Shaping a nanobody to a loop-rich site on a DUF1834 family protein

The site on this DUF1834 family protein from Oxalobacteraceae posed a problem of mixed chemistry. Its loops presented leucine, proline and tyrosine alongside acidic side chains, while nearby helices and a strand added lysine and arginine. A binder had to cover the nonpolar surface without stranding charges or backbone polar groups away from water. All structures and outcomes here were computed, so each verdict reflects a modelled interface rather than an assay.

Target sequence: MNLQTPESKILSTFSAALAQAYPLRTVTRSLKDYAERQPAQLKAGVFTIVTVGQSGADVYDQTLKFMVVGQLQLHEKATGEAIEEIELVMAREVKTLVQRQLYGPLMRITGIDHSAQLETPYGWVSVAIECGPYDATEPLTVDETIGNLSDFLTFRADLDIAQPHQAAAEHDKWAADVPDFSTSQPDAQLHVTIPRSTP

Starting nanobody sequence: QVQLVESGGGLVQAGGSLRLSCAASGSTSRIFLMGWYRQAPGKERELVAAILMIGGSTYYADSVKGRFTISRDNAKNTVYLQMNSLKPEDTAVYYCAASTRSGFFRYWGQGTQVTVSS

Structure prediction before any mutation:
Amino acid sequence: MNLQTPESKILSTFSAALAQAYPLRTVTRSLKDYAERQPAQLKAGVFTIVTVGQSGADVYDQTLKFMVVGQLQLHEKATGEAIEEIELVMAREVKTLVQRQLYGPLMRITGIDHSAQLETPYGWVSVAIECGPYDATEPLTVDETIGNLSDFLTFRADLDIAQPHQAAAEHDKWAADVPDFSTSQPDAQLHVTIPRSTP
Amino acid sequence: QVQLVESGGGLVQAGGSLRLSCAASGSTSRIFLMGWYRQAPGKERELVAAILMIGGSTYYADSVKGRFTISRDNAKNTVYLQMNSLKPEDTAVYYCAASTRSGFFRYWGQGTQVTVSS
Repeated sequence: MNLQTPESKILSTFSAALAQAYPLRTVTRSLKDYAERQPAQLKAGVFTIVTVGQSGADVYDQTLKFMVVGQLQLHEKATGEAIEEIELVMAREVKTLVQRQLYGPLMRITGIDHSAQLETPYGWVSVAIECGPYDATEPLTVDETIGNLSDFLTFRADLDIAQPHQAAAEHDKWAADVPDFSTSQPDAQLHVTIPRSTP
Repeated sequence: QVQLVESGGGLVQAGGSLRLSCAASGSTSRIFLMGWYRQAPGKERELVAAILMIGGSTYYADSVKGRFTISRDNAKNTVYLQMNSLKPEDTAVYYCAASTRSGFFRYWGQGTQVTVSS
């Protein structure tokens, strides 16, 4: 199925913003142990965006809870203090994007946790974020070129995160230090094939 | 399509007050949140305040809590920002913004200048 939920749209949009703002980091949606990561990725630092929960009494006023988990590795003789300093930098990188409120529904940081130097020369940091309000009943997006679910579906996501500003020069100015995801272009175009013979 | 028009900006002395208005027109039933962003010269655009059009929940930046109040008048499709105890740091262009039901801010006004003199 090639439909994108409102929650998936939020997570993919913030992931893309994080990757574009910090291109030396690896940004992913798949949480893995250190041993499952390439050493070069850990040395450059890895951000993983992970869903934690959802809340809200009204389906029209939902909050998505997610974390941005930073993982890193220094050389085996690195101190715990050196690990902690990089964890603080990685947390600040996430705080900076959240503070701008430009990369999704409104966001609030609810907590930040650190490895406490217990895994030196590895480190981690976790930034807990609440995101919303949003309407959980928003229709799923489907590639209109398909029309129906059939043997082959072409999926194209058109995310409603882009809005032109009144002046191109003003828009380019405030976007200079941050990737511009406020355009009307889709965040991603996906092509997926589903066999028609499935009952 | 939604159009947003801001008004009420101007020059004010520190410690003073201003009230901004943003009138929405067009397909206003599509609006989920309305609110205000601001951008000072050489700085990034930042959220100031937002209000949920159904239920009226409000959201504020920490820098303005206790000084600014967002409100709405549903009959006029208008939101207001009451800005009290203004500081020179509040000097910026203030943009009205509105979201779709996705929670993403899609519609933007042209901005109104607020200048707070010391």

Residues are numbered sequentially along each chain, not by an antibody scheme. Every substitution was made in the binder, and each step was compared with the parent, the best design up to that point.

The first step was S102G/R106A, in CDR3. The backbone of S102 had hydrogen-bonded to target E138, while R106 had no steady contact. Relative to the parent, predicted affinity decreased sharply, and the variant could not be placed reliably on the target. Glycine keeps the backbone groups needed for that bond, so added loop flexibility was a possible cause, although the two substitutions were not separated here.

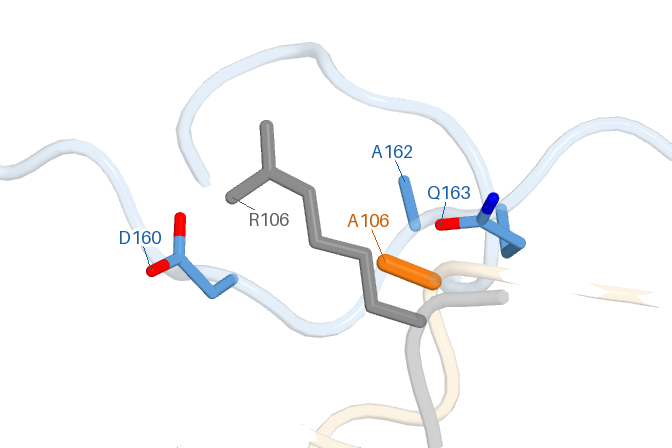
R106A overlaid on the parent's pose near target D160, A162 and Q163, with the old side chain gray, the new one orange and target residues blue. In every panel, a dashed line is a polar contact in that particular model; the text follows the consensus of the predictions, so the two can differ.

Next came F32V, in CDR1, where the phenylalanine had rested against target Y60, P133, Y134 and D135. The variant was predicted to bind far worse, and no dependable pose emerged. Valine is also nonpolar, but it is short and branches next to the backbone, so it may have failed to reach this patch.

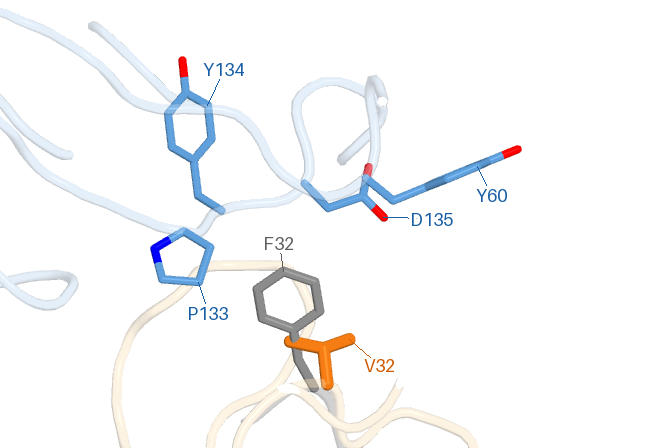
F32V overlaid on the parent's pose, with target Y60, P133, Y134 and D135.

F32M replaced the same ring, with the same contacts at stake. Predicted affinity improved, and this variant became the parent. In a shifted pose, M32 lay against target P133. Binder R30 gained a salt bridge to target E138, and binder L33 took up a contact with target L106 as binder L47 lost one. Aromaticity was therefore dispensable. A long, flexible nonpolar chain probably kept the reach that valine lacked while letting the binder settle differently.

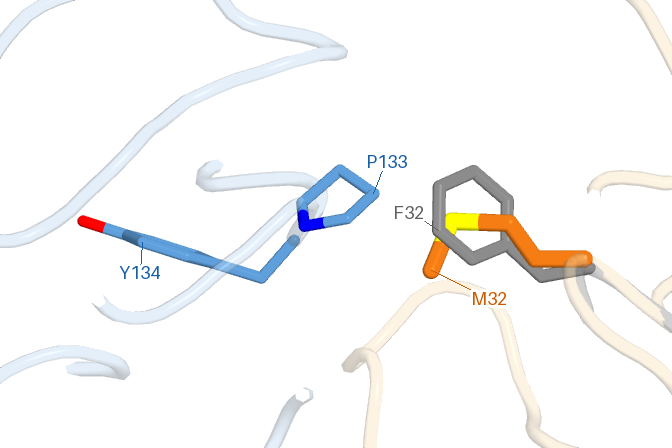
F32M with target P133 and Y134, the earlier binder overlaid on the new pose.

The following step was Y59F/R101N. In CDR2, Y59 had touched target L106. In CDR3, R101 had formed a salt bridge and a backbone-to-backbone hydrogen bond with target D135, lain against D135 and E138, and hydrogen-bonded to the backbone of target Y60. With these substitutions, computed affinity fell steeply, leaving no trustworthy pose. Asparagine has neither the length nor the charge to replace arginine beside two carboxylates, though loss of the tyrosine hydroxyl could also have mattered.

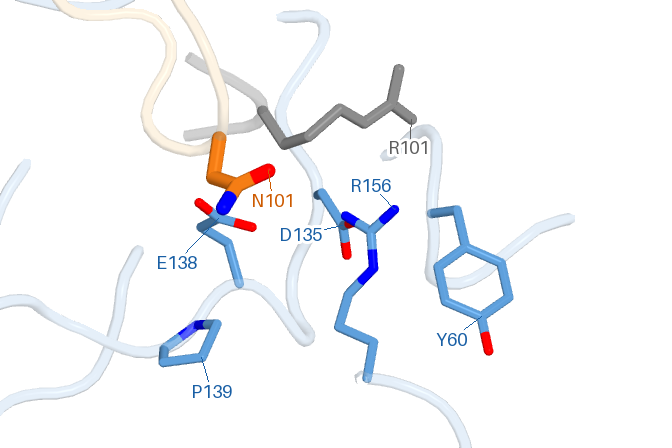
R101N overlaid on the parent's pose, with target Y60, D135 and E138.

R101P/F104L changed that same arginine together with CDR3 residue F104, whose ring had sat against target K9, I10 and T13 in a helix and G104 and P105 in a loop. The pair was predicted to be strongly affinity-reducing, and its position on the target was uncertain. Proline removes both the charge and the backbone NH, while leucine offers less surface to span helix and loop. Either loss could have been enough.

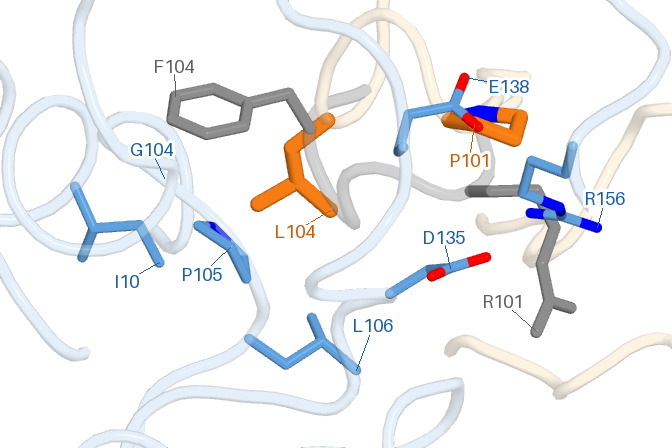
R101P/F104L overlaid on the parent's pose, with target I10, G104, P105, D135 and E138.

In S102I/F104I, the same phenylalanine was exchanged along with S102, which in this parent only brushed target P105, Y134 and E138. Modelled affinity dropped far below the parent's, without a convincing pose. Two β-branched residues may have distorted CDR3, or isoleucine may have filled the ring's place poorly.

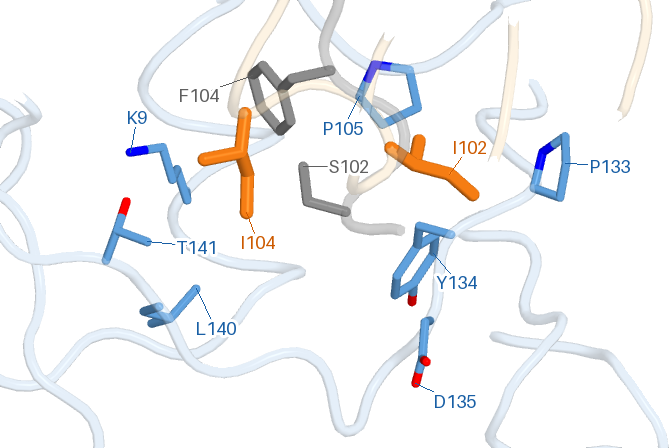
S102I/F104I overlaid on the parent's pose, with target K9, P105, Y134 and D135.

The next step, L33G/I54E, involved CDR1 and CDR2. L33 had leaned on target L106, while I54 had no steady partner. The variant was predicted to bind better and was carried forward. Neither new residue made a lasting contact, but the pose shifted: binder Y59 now lay against target R108 and hydrogen-bonded to it, while binder R101 lost its packing against target D135. Removing the leucine may have allowed this movement, but the contacts did not reveal which substitution helped.

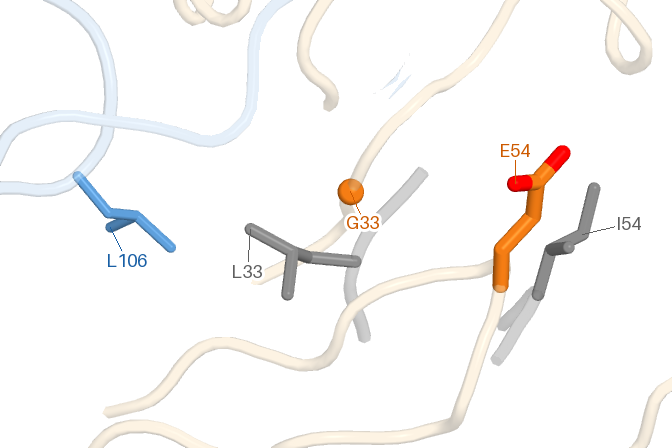
L33G/I54E with target L106.

G103S/F105Y added a hydroxyl-bearing residue at each of two CDR3 positions. G103 had grazed target G104, P105, L106, P133 and Y134, and F105 had rested on target L106. Predicted affinity was severely compromised, no reliable pose was found, and the parent was retained. Serine might have crowded a close approach to the target loops, or the tyrosine hydroxyl might have been poorly accommodated beside leucine.

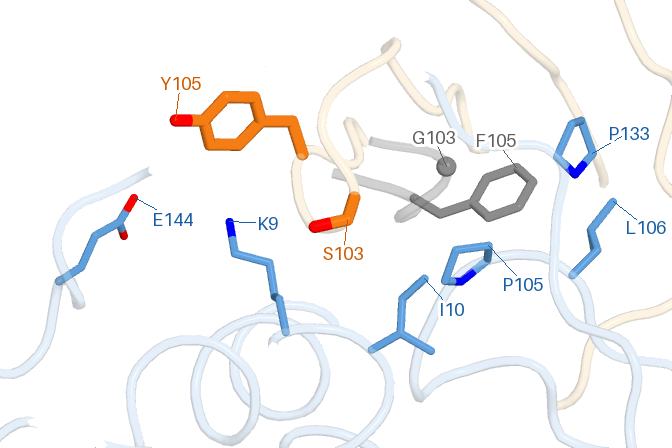
G103S/F105Y overlaid on the parent's pose, with target I10, P105, L106 and P133.

Y59S/G103S combined the same glycine substitution with a change at Y59, which had contacted target L106 and R108 and hydrogen-bonded to the latter. With this pair, predicted affinity fell a long way, and the model could not settle on a pose. Serine at 59 was probably too short to reach the arginine, but the accompanying G103S prevented a separate judgment.

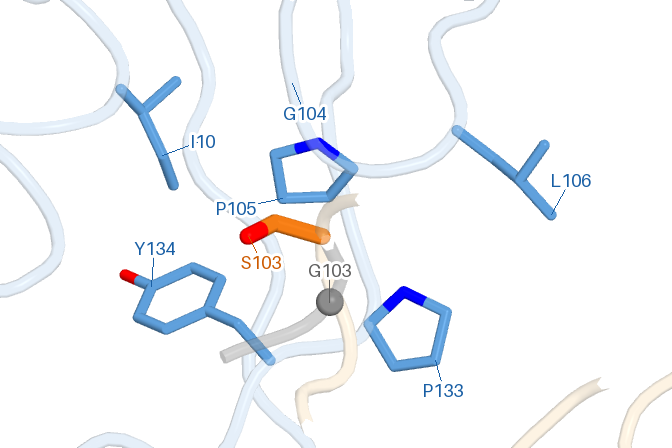
G103S overlaid on the parent's pose, with target G104, P105, L106, P133 and Y134.

L52I/Y59Q altered that tyrosine again, together with CDR2 residue L52, which had lain against target P133. The pair was predicted to be affinity-enhancing and became the parent. The pose shifted, with I52 still on P133. Q59 gave up the ring's packing, kept a hydrogen bond to target R108 and added one to the backbone of target M107. A long side chain ending in an amide, both donor and acceptor, plausibly suited this strand, although I52 may have shared the credit.

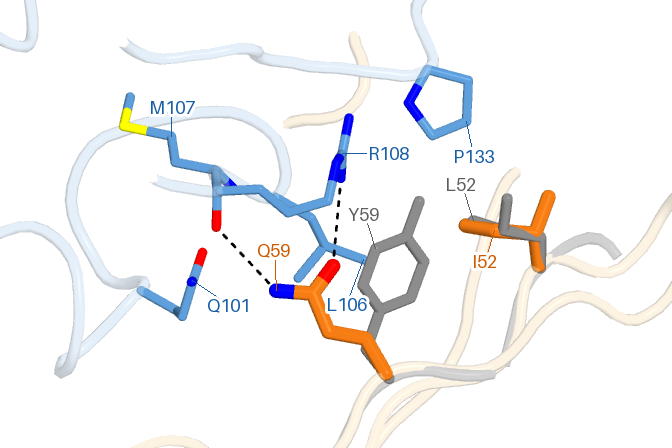
L52I/Y59Q with target L106, M107, R108 and P133, the earlier binder overlaid on the new pose.

S102G was then made alone. The serine had only slight contact with target P105 and Y134. Against the parent, computed affinity decreased greatly, and no firm pose remained. So little contact could hardly explain the loss, which suggested that serine helped hold CDR3 in shape. S102G might likewise have sufficed to cause the loss in the first step.

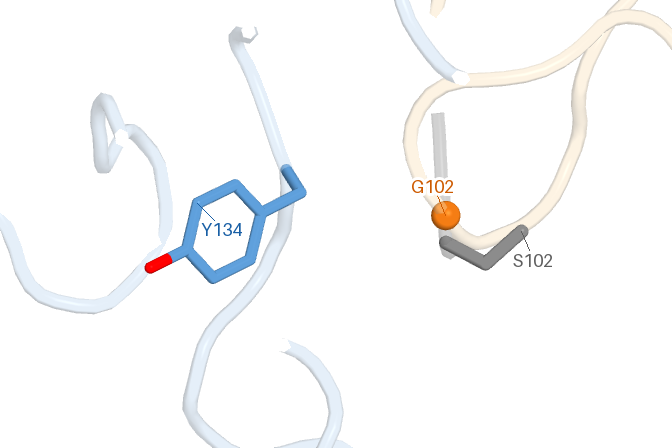
S102G overlaid on the parent's pose, with target Y134.

G103V/F105L revisited the glycine that skimmed the target loops around P105 and P133, and the phenylalanine on target L106. The variant was predicted to bind much worse. It adopted a different pose, in which V103 touched target P6, K9, I10, P105 and Y134 and hydrogen-bonded through its backbone to E138, while L105 scarcely met target G104. The valine's new contacts thus came with a poorer interface, perhaps because its bulk had displaced the loop.

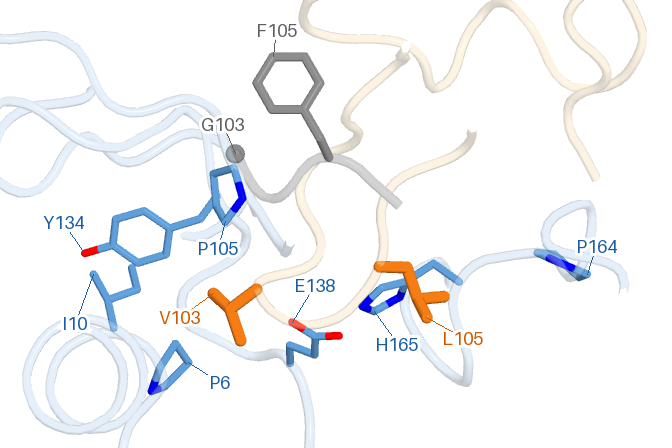
G103V/F105L with target P6, I10, P105, Y134 and E138, the earlier binder overlaid on the new pose.

R101F/G103S changed the same glycine and the arginine, which in this parent lay against target D135 and E138 and held D135 by a salt bridge and a backbone hydrogen bond. Expected affinity was heavily compromised, with no credible pose. A phenyl ring cannot compensate an acidic patch, but G103S again clouded the attribution.

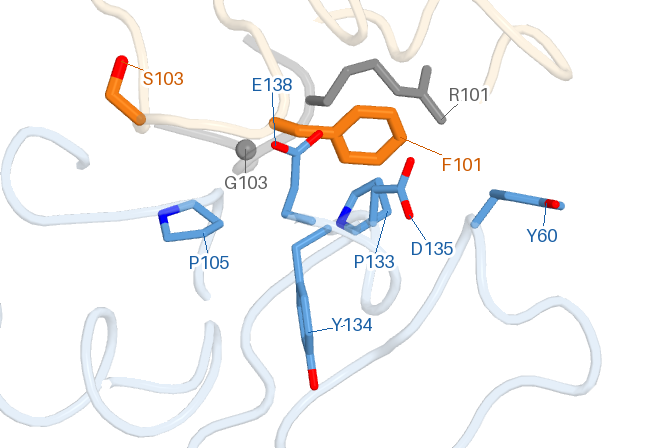
R101F/G103S overlaid on the parent's pose, with target P105, P133, D135 and E138.

R30A/R101Y replaced two arginines: R30 in CDR1, by now only marginally touching target E138, and R101, engaged with target D135 and E138. With both replaced, predicted affinity fell sharply. The binder took a different pose, where A30 had no steady contact and Y101 touched target I86 and hydrogen-bonded through its backbone to target R25. Losing positive charge probably removed much of the attraction to the acidic loop.

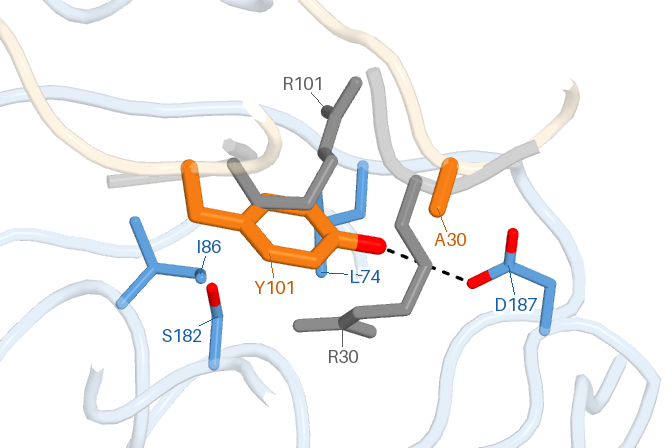
R30A/R101Y with target L74, I86, S182 and D187, the earlier binder overlaid on the new pose.

S102F put an aromatic ring in place of the serine that lightly touched target P105 and Y134. It was predicted to be strongly affinity-reducing and yielded no dependable pose. Since glycine had also fared badly, the position appeared to need a small side chain that still restrained the backbone.

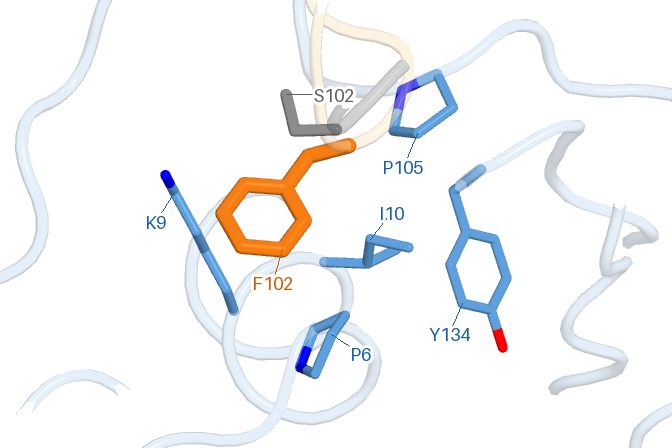
S102F overlaid on the parent's pose, with target K9, I10, P105 and Y134.

G103S was also made alone, at the glycine that grazed target G104, P105, L106, P133 and Y134. Modelled affinity decreased markedly from the parent's, and the binder could not be positioned with confidence. Even a small side chain seemed to crowd the loops or disfavor a backbone conformation open to glycine. This substitution could have accounted for the losses in all the pairs containing it, leaving its partners' effects unresolved.

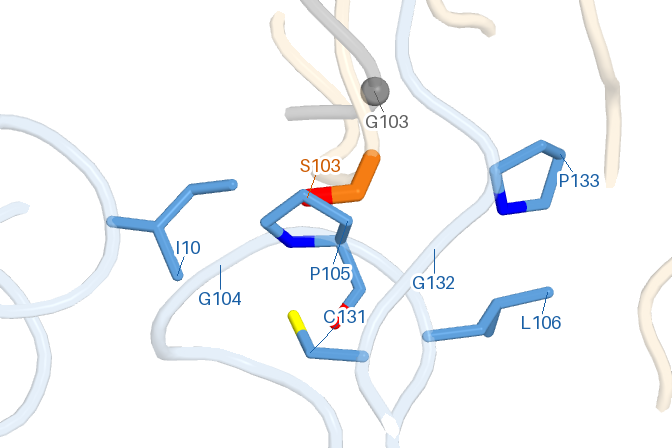
G103S overlaid on the parent's pose, with target G104, P105, L106 and P133.

The best design overall carried F32M/L33G/L52I/I54E/Y59Q. It had a confidently modelled interface and was predicted to bind far better than the starting nanobody.

Final sequence: QVQLVESGGGLVQAGGSLRLSCAASGSTSRIMGMGWYRQAPGKERELVAAIIMEGGSTQYADSVKGRFTISRDNAKNTVYLQMNSLKPEDTAVYYCAASTRSGFFRYWGQGTQVTVSS

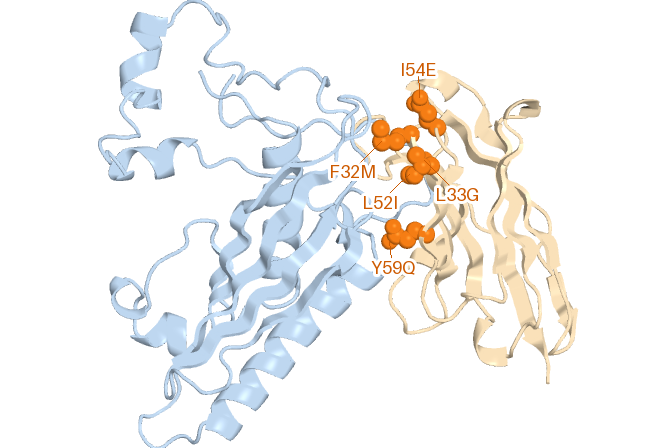
The final complex, with the target pale blue, the binder pale orange and side chains differing from the start as orange spheres.

For this target, the predictions favored preserving the binder's CDR3: arginine at 101 for target D135 and E138, serine at 102, glycine at 103, and phenylalanines at 104 and 105, the first spanning the target's helix and P105, the second covering target L106. The evidence was firmest for binder positions 102 and 103, since the others were changed only in pairs. Binder framework residues Y37, E44, L47 and W108 covered target R100, Q101 and L102 and were never varied.

The predicted gains lay in CDR1 and CDR2. They favored a long, flexible nonpolar residue at binder position 32 against target P133 and Y134, an aliphatic residue at 52 on P133, and a long hydrogen-bonding side chain at 59 for the target strand at M107 and R108, with G33 and E54 supported only as a pair. They argued against a short, branched residue at 32, removing the charge at 101, enlarging or removing the side chain at 102, and adding one at 103.